An arginine on the first helix of the target, an ImmA/IrrE family metallo-endopeptidase from Bacilli, offered a binder two kinds of contact: a hydrocarbon stem to lie against and a charged tip for hydrogen bonds. A 67-residue minibinder covered it and the neighboring hydrophobic surface with two helices. All structures and outcomes here were computed, and none was measured experimentally.

Target sequence: MTIQKLIKETVDRIYSAFEIPRHQPINLDEFLNTLNIQLHESEELIYEGKIEKDYNDNTIITIKYNHNEGRRRFTIAHELGHYFLHFNDEDKEFKDSVFYRSLEYNDEEIEANEFAANLLMPEEEYKVFAENNAYNQESNTYDIEKIAEYFIVSRQAAIYRGKNLNVFR

Starting binder: MSFKFDAEDGTDERFQRAMAAIMAALRAARGLPPEEREPTLPEVLKALRELVRKTLEYLRRQEREEQ

Modelled complex:
């Protein structure tokens, strides 16, 4: 079993157990509420995001505010990746430093991105939508904007997903 | 939770069995009032995250050793 397979299967099991609809973009606000996770957004956060426990043992995710909904959704999903894959409740907090990503490679950040990609753009739904709705046979190209609109993600996130899934011919 | 490696089962099969048990517990926990839940939703989520985190750490070690 590979790390990518572990992450994909974890997300697929979450979708099934929480009965998350797969033929529409995931409702992150509803999912956070189901997990009993509070979301805070701050323009002043020096980290991309963080996860912490408060005095009452409530889980809080704080993210840097972003006007772009696709980027906002990816940031939330990325922190959920840390929540499911990396966060140990005994540590009280986990910080995701933007500074580290600009300076160093980090395995946990790659894994959180893989989790986010699977959560926002499930493999099967991405492949079906790209083939049936975004592929232009005459140019042998894919309409990236249409894919990004469908999943409510950035153009860059849609491109990376397609490359990682080997969708683009 | 302790992984038992006394069979020829792969890590995938042990992971799938543990995950299936956790998902069944998760579905049960979602459907019950708090006083009837055992384990509770927070407890099941913690077990899920521990299984995934420990399996992930194992796989990273395996990949480094194959280098």
């Amino acid at each position: 079993m590979t790390i990518q397979k572990l992450i994909k299967e974890t997300v697929d099991r979450i979708y099934s157990a929480f009965e998350i609809p797969r033929h529409q973009p995931i409702n992150l606000d509803e999912f956070l509420n189901t997990l009993n996770i509070q979301l805070h957004e701050s323009e002043e956060l020096i980290y991309e995001g963080k996860i912490e426990k408060d005095y009452n043992d409530n889980t809080i995710i704080t993210i840097k505010y972003n006007h772009n909904e696709g980027r906002r959704r990816f940031t939330i999903a990325h922190e959920l990746g840390h929540y499911f894959l990396h966060f140990n409740d005994e540590d009280k907090e986990f910080k995701d430093s933007v500074f580290y990503r600009s300076l160093e490679y980090n395995d946990e950040e790659i894994e959180a991105n893989e989790f986010a990609a699977n959560l926002l753009m499930p493999e099967e739904e991405y492949k079906v939508f790209a083939e049936n709705n975004a592929y232009n046979q005459e140019s042998n190209t894919y309409d990236i904007e249409k894919i990004a609109e469908y999943f409510i993600v950035s153009r860059q996130a849609a491109i990376y997903r397609g490359k990682n899934l080997n969708v683009f011919r | 939770m302790s992984f038992k490696f006394d069979a020829e089962d792969g890590t995938d099969e042990r992971f799938q069995r543990a995950m299936a048990a956790i998902m069944a517990a998760l579905r049960a926990a979602r459907g019950l009032p708090p006083e009837e839940r055992e384990p509770t939703l927070p407890e099941v989520l913690k077990a899920l995250r521990e299984l995934v985190r420990k399996t992930l750490e194992y796989l990273r070690r395996q990949e480094r050793e194959e280098q």

The binder's first helix crossed that arginine, target R13, while its second ran from target L35 past F84 to I3. Each variant was compared with its parent, the best design up to that point.

## Variant 1

With M to L at position 19, R to K at 27 and T to N at 55, the predicted interaction was preserved. Binder L19 still lay against target R13, but K27 lost the hydrogen bond to target S16 and N55 only grazed target L6. New contacts from binder L56 and R60 may have compensated. The parent stayed.

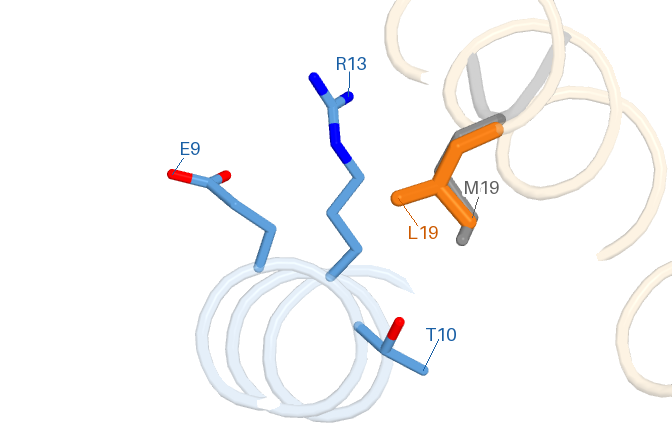
M to L at position 19 beside target E9, T10 and R13, with the old side chain gray, the new orange and target residues blue. In every panel, a dashed line is a polar contact in that particular model; the description keeps to bonds found in a majority of the models.

## Variant 2

For M to Q at position 23, computed affinity probably stayed level with the parent, which was kept. Methionine had rested on target R13; glutamine hydrogen-bonded to R13 and S16 and touched A17. Those bonds perhaps only repaid the cost of removing water from the amide.

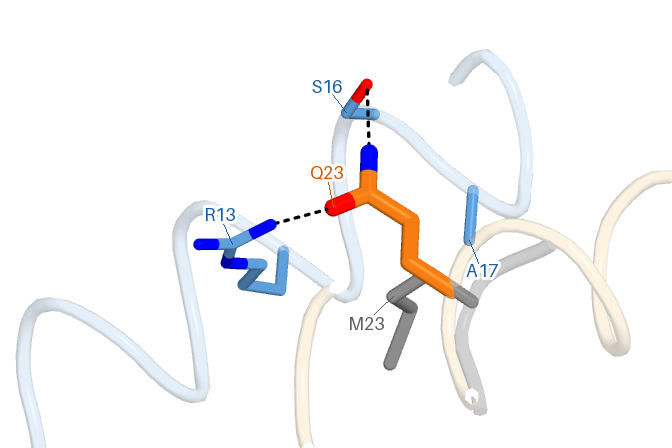
M to Q at position 23, with target R13, S16 and A17.

## Variant 3

F to Y at position 15, A to S at 20, L to I at 26 and E to R at 63 left an equally good predicted binder, and were not adopted. The binder shifted: residue 15 moved from target M1 and L6 to F18, while binder S20 and I26 had no lasting partners. Residue 63 exchanged target I3 for a salt bridge to D107.

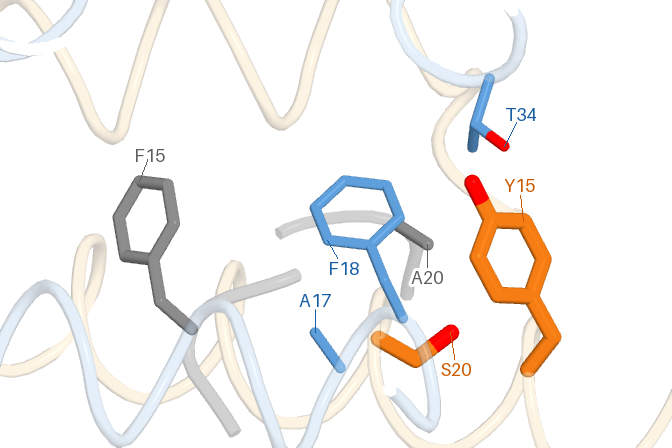
F to Y at position 15 and A to S at 20, with the old binder overlaid on the new pose near target A17, F18 and T34.

## Variant 4

The notable effect of K to E at position 4, D to E at 12, F to Y at 15 and M to V at 23 was a stronger modelled interaction. Binder Y15 kept the ring's contacts with target M1 and L6 and added hydrogen bonds to T10. Binder V23 reached target A17 as well as R13, E12 retained the salt bridge to target K5, and E4 stayed off the interface. All four passed into the new parent, with none individually credited.

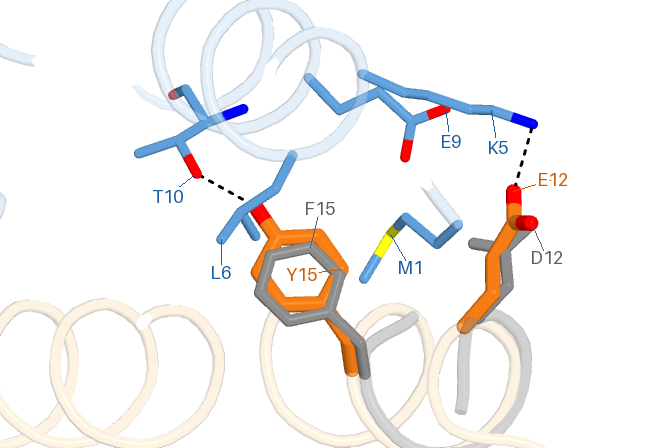
F to Y at position 15 and D to E at 12, with target M1, K5, L6, E9 and T10.

## Variant 5

With T to E at position 11, R to I at 30 and V to H at 52, the predicted interaction was weakened, so the parent stayed. Binder I30 gave up target F18 and a salt bridge to E19. Binder H52 hydrogen-bonded to target E111 but left T10, where compact valine had sat; residue 11 had no lasting contact. Either loss could have contributed.

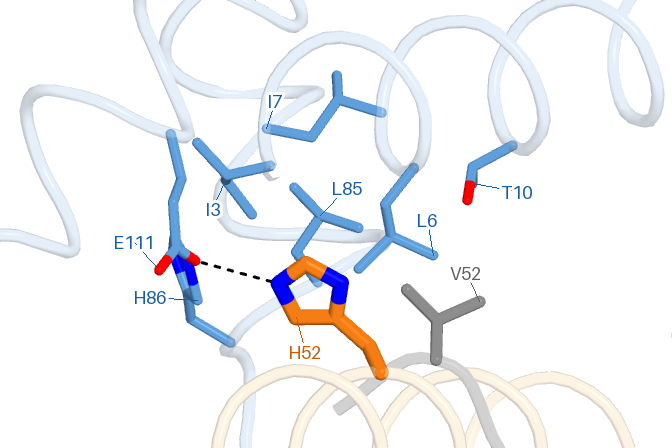
V to H at position 52, with target T10, L85 and E111.

## Variant 6

For M to G at position 19, R to F at 49 and L to G at 56, computed affinity sank far below the parent, which was kept. The glycines largely vacated target R13, I3 and L6, and may also have loosened both helices. Binder F49 still lay on target Y83 and F84, but could not reproduce arginine's hydrogen bonds to the Y83 and F87 backbone or its salt bridge to D89.

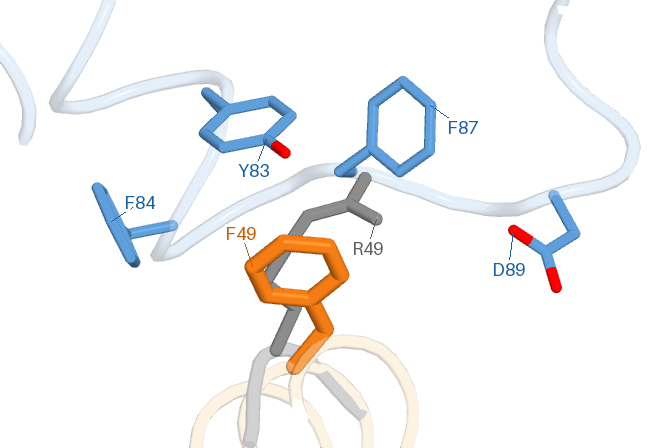
R to F at position 49, with target Y83, F84, F87 and D89.

## Variant 7

E to Y at position 12, K to R at 46 and R to K at 53 left predicted binding about as good, and were set aside. Salt bridges from residue 12 to target K5 and from residue 46 to target E90 disappeared, while binder K53 gained a hydrogen bond to the target F87 backbone. Those two ion pairs therefore seemed dispensable.

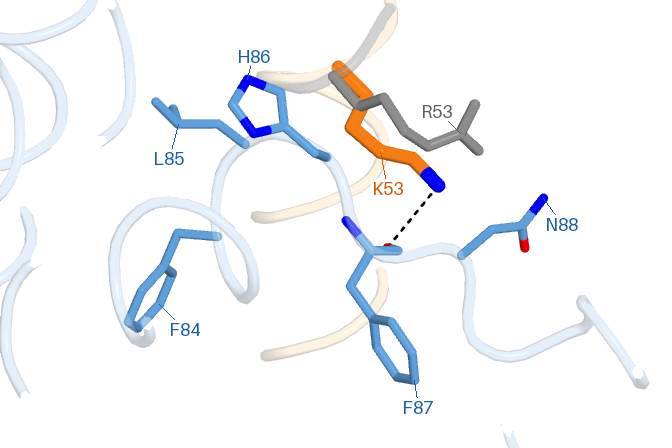
R to K at position 53, with target L85, H86, F87 and N88.

## Variant 8

The point about E to I at position 63 was that it left the modelled interaction alone. Both side chains rested on target I3, so a more hydrophobic partner apparently added little there. The parent was unchanged.

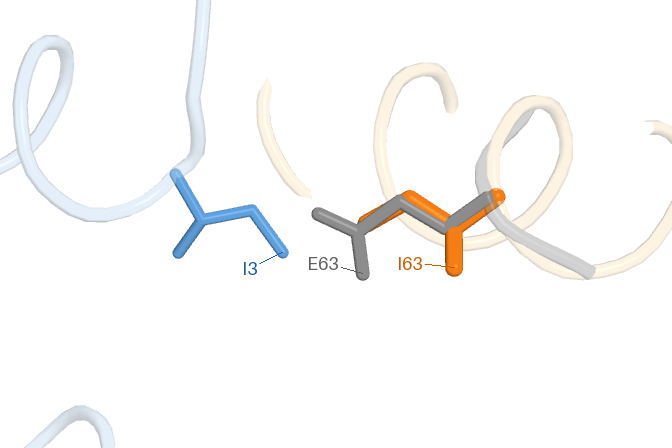
E to I at position 63, with target I3.

## Variant 9

In the variant reverting Y to F at position 15, the predicted interaction was preserved. The hydrogen bonds to target T10 vanished, but the ring still covered M1 and L6, and binder R30 regained a bond to the target A17 backbone. The hydroxyl alone was thus unlikely to explain the gain in variant 4. The parent kept tyrosine.

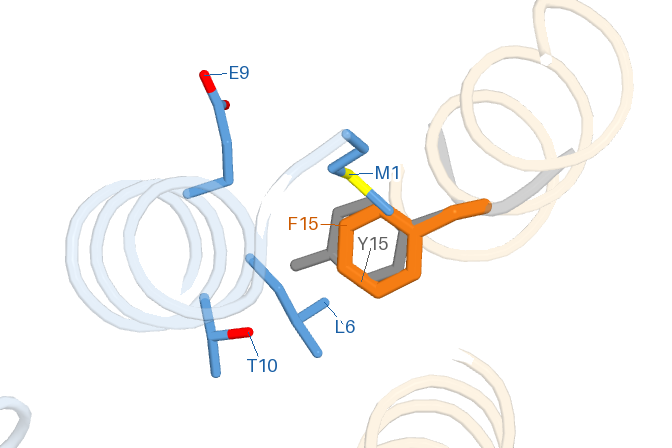
Y to F at position 15, with target M1, L6, E9 and T10.

## Variant 10

For L to I at position 26, computed affinity probably rose above the parent, and the mutation was carried forward. Both isomers lay against target A17 and F18, so the contacts did not explain the gain. Branching nearer the backbone may have fitted this patch more closely.

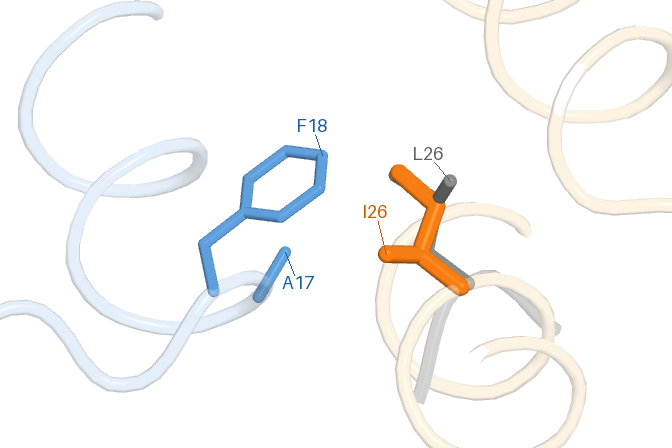
L to I at position 26, with target A17 and F18.

## Variant 11

L to I at position 45 left an equally good predicted binder. Isoleucine kept the hydrophobic contacts with target F18 and L35 and also reached Y83, without evident benefit. The parent retained leucine.

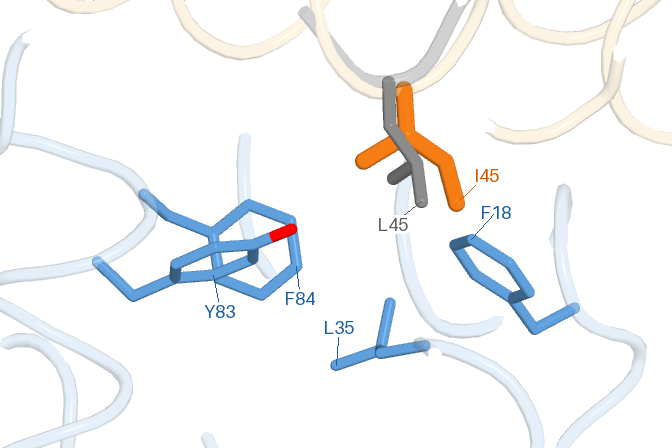
L to I at position 45, with target F18, L35, Y83 and F84.

## Variant 12

The main effect of E to V at position 12, R to F at 30, R to I at 49 and R to Y at 60 was a greatly weakened modelled interaction. The original residues had formed salt bridges to target K5, E19, D89 and E111, respectively. The variant could not be placed reliably on the target, so its contacts were unknown; the lost charges may together have oriented the helices. The parent stayed.

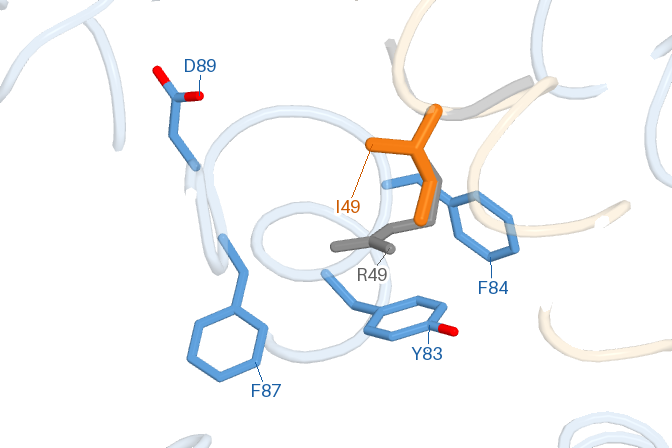
R to I at position 49, with target Y83, F84, F87 and D89.

## Variant 13

With Q to N at position 16, the predicted interaction was preserved, and the parent was kept. The shorter amide lost its hydrogen bond to target E9 but held the one to R13, suggesting that the E9 bond contributed little.

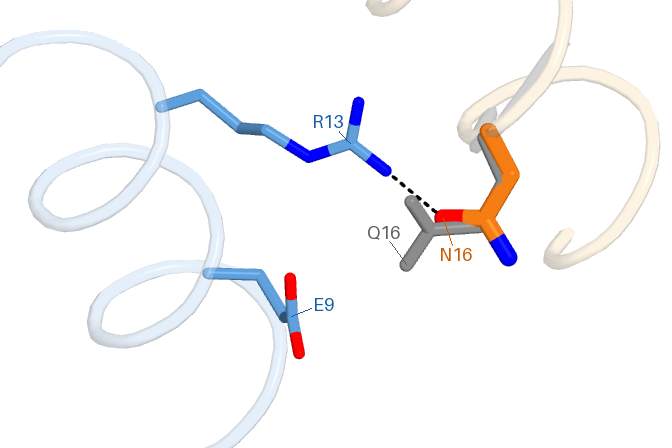
Q to N at position 16, with target E9 and R13.

## Variant 14

For T to V at position 11, P to R at 39 and L to I at 45, computed affinity probably climbed above the parent, which this variant replaced. Binder V11 and R39 had no lasting target partners, and I45, neutral alone in variant 11, still touched target F18 and L35. Binder R60 gained a hydrogen bond to target H86, and R30 settled against target E19. Removing proline may have adjusted the second helix, but no variant isolated that effect.

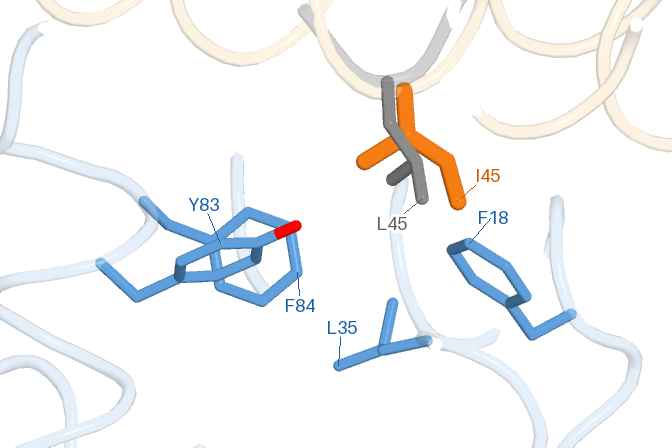
L to I at position 45, with target F18, L35, Y83 and F84.

## Variant 15

A to P at position 7, A to S at 20, I to L at 45 and E to R at 63 left predicted binding about as strong, and were not adopted. Binder S20 hydrogen-bonded to target R13, and residue 63 traded target I3 for a salt bridge to D107. Binder L45 kept the same partners and P7 had none. Binder R49 lost its bond to the target Y83 backbone, perhaps offsetting the gains.

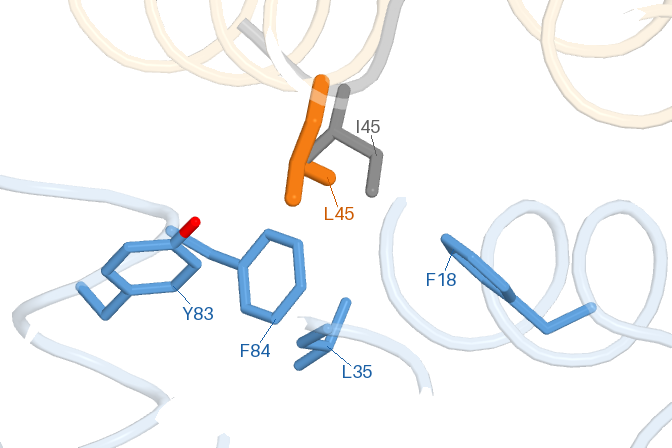
I to L at position 45, with target F18, L35, Y83 and F84.

## Variant 16

What marked I to G at position 26, V to Q at 52, L to N at 56 and E to F at 63 was a much weaker modelled interaction. Binder G26 lost target F18 and scarcely reached A17. Binder N56 hydrogen-bonded to target E111 but abandoned I3, L6 and L85, and F63 also left target I3. Binder Q52 added contacts, including a hydrogen bond to target T10, that apparently could not replace the lost hydrophobic cover. The parent stayed.

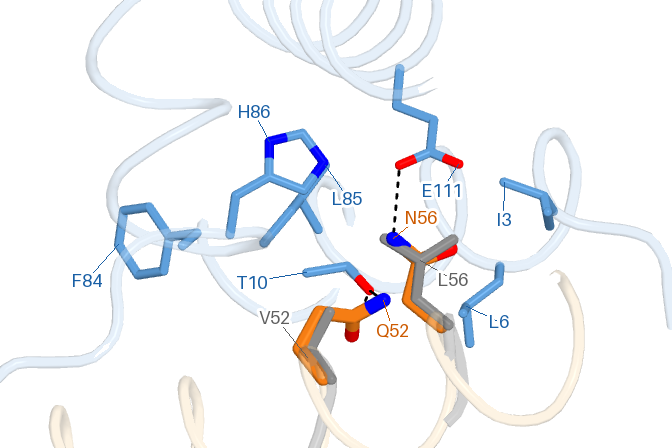
L to N at position 56 and V to Q at 52, with target I3, L6, T10, L85 and E111.

## Variant 17

When Q to N at position 16 was repeated on the newer parent, the predicted interaction was again preserved. Asparagine held target R13 and released E9, while binder L59 gained target M1 and binder R60 lost its bond to target H86. Glutamine was retained.

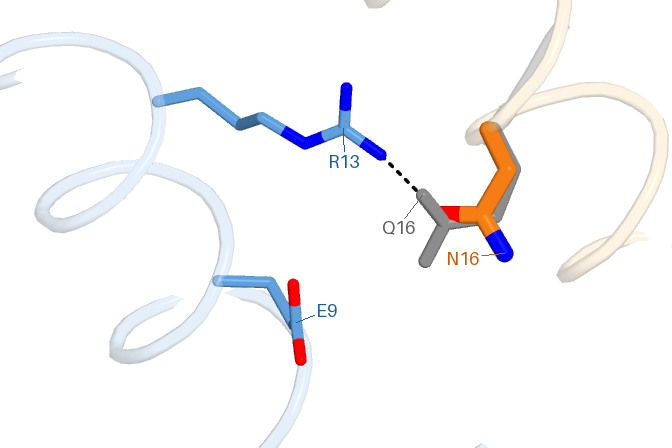
Q to N at position 16, with target E9 and R13.

## Variant 18

For Q to N at position 16, A to S at 20, I to L at 45 and Y to H at 58, computed affinity probably stayed level with the parent, which was kept. Binder N16 and S20 both hydrogen-bonded to target R13, L45 kept its partners, and H58 stayed off the interface. Binder R49 lost its bonds to the target backbone, suggesting they were not essential.

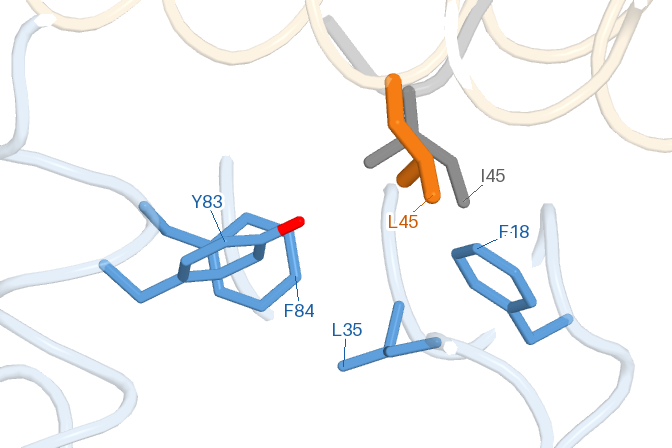
I to L at position 45, with target F18, L35, Y83 and F84.

## What the target favored

The best design was variant 14, which also carried the mutations of variants 4 and 10. It had a confidently modelled interface and was predicted to bind far better than the starting binder.

Final binder: MSFEFDAEDGVEERYQRAMAAIVAAIRAARGLPPEERERTLPEVIKALRELVRKTLEYLRRQEREEQ

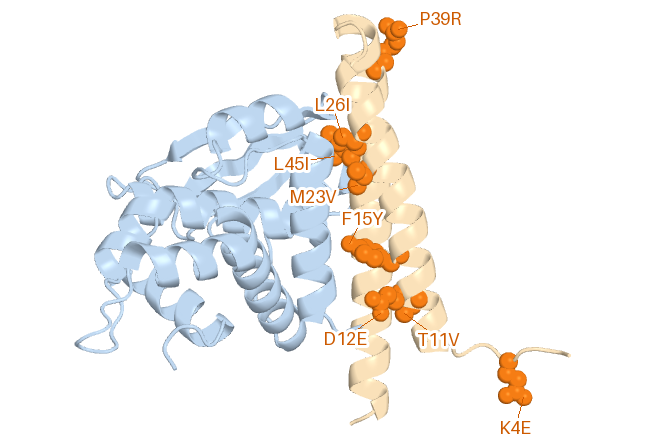
The final complex, with the target pale blue, the binder pale orange and side chains that differ from the start as orange spheres.

The predictions favored a well-covered hydrophobic surface: an aromatic ring at binder position 15 over target M1 and L6, isoleucine at 26 against A17 and F18, leucine or isoleucine at 45 against F18 and L35, and leucine at 56 over I3, L6 and L85. Around these, they favored arginines at binder positions 30, 49 and 60, facing target E19, D89 and E111. The evidence for those arginines and for position 56 came only from combined mutations.

Binder positions 16, 20, 23 and 63 tolerated substitution, and extra hydrogen bonds near target R13 brought no predicted gain. The combinations to avoid were those that put glycine or a small polar side chain at the hydrophobic contacts of positions 26 and 56, or made the arginines at 30, 49 and 60 hydrophobic.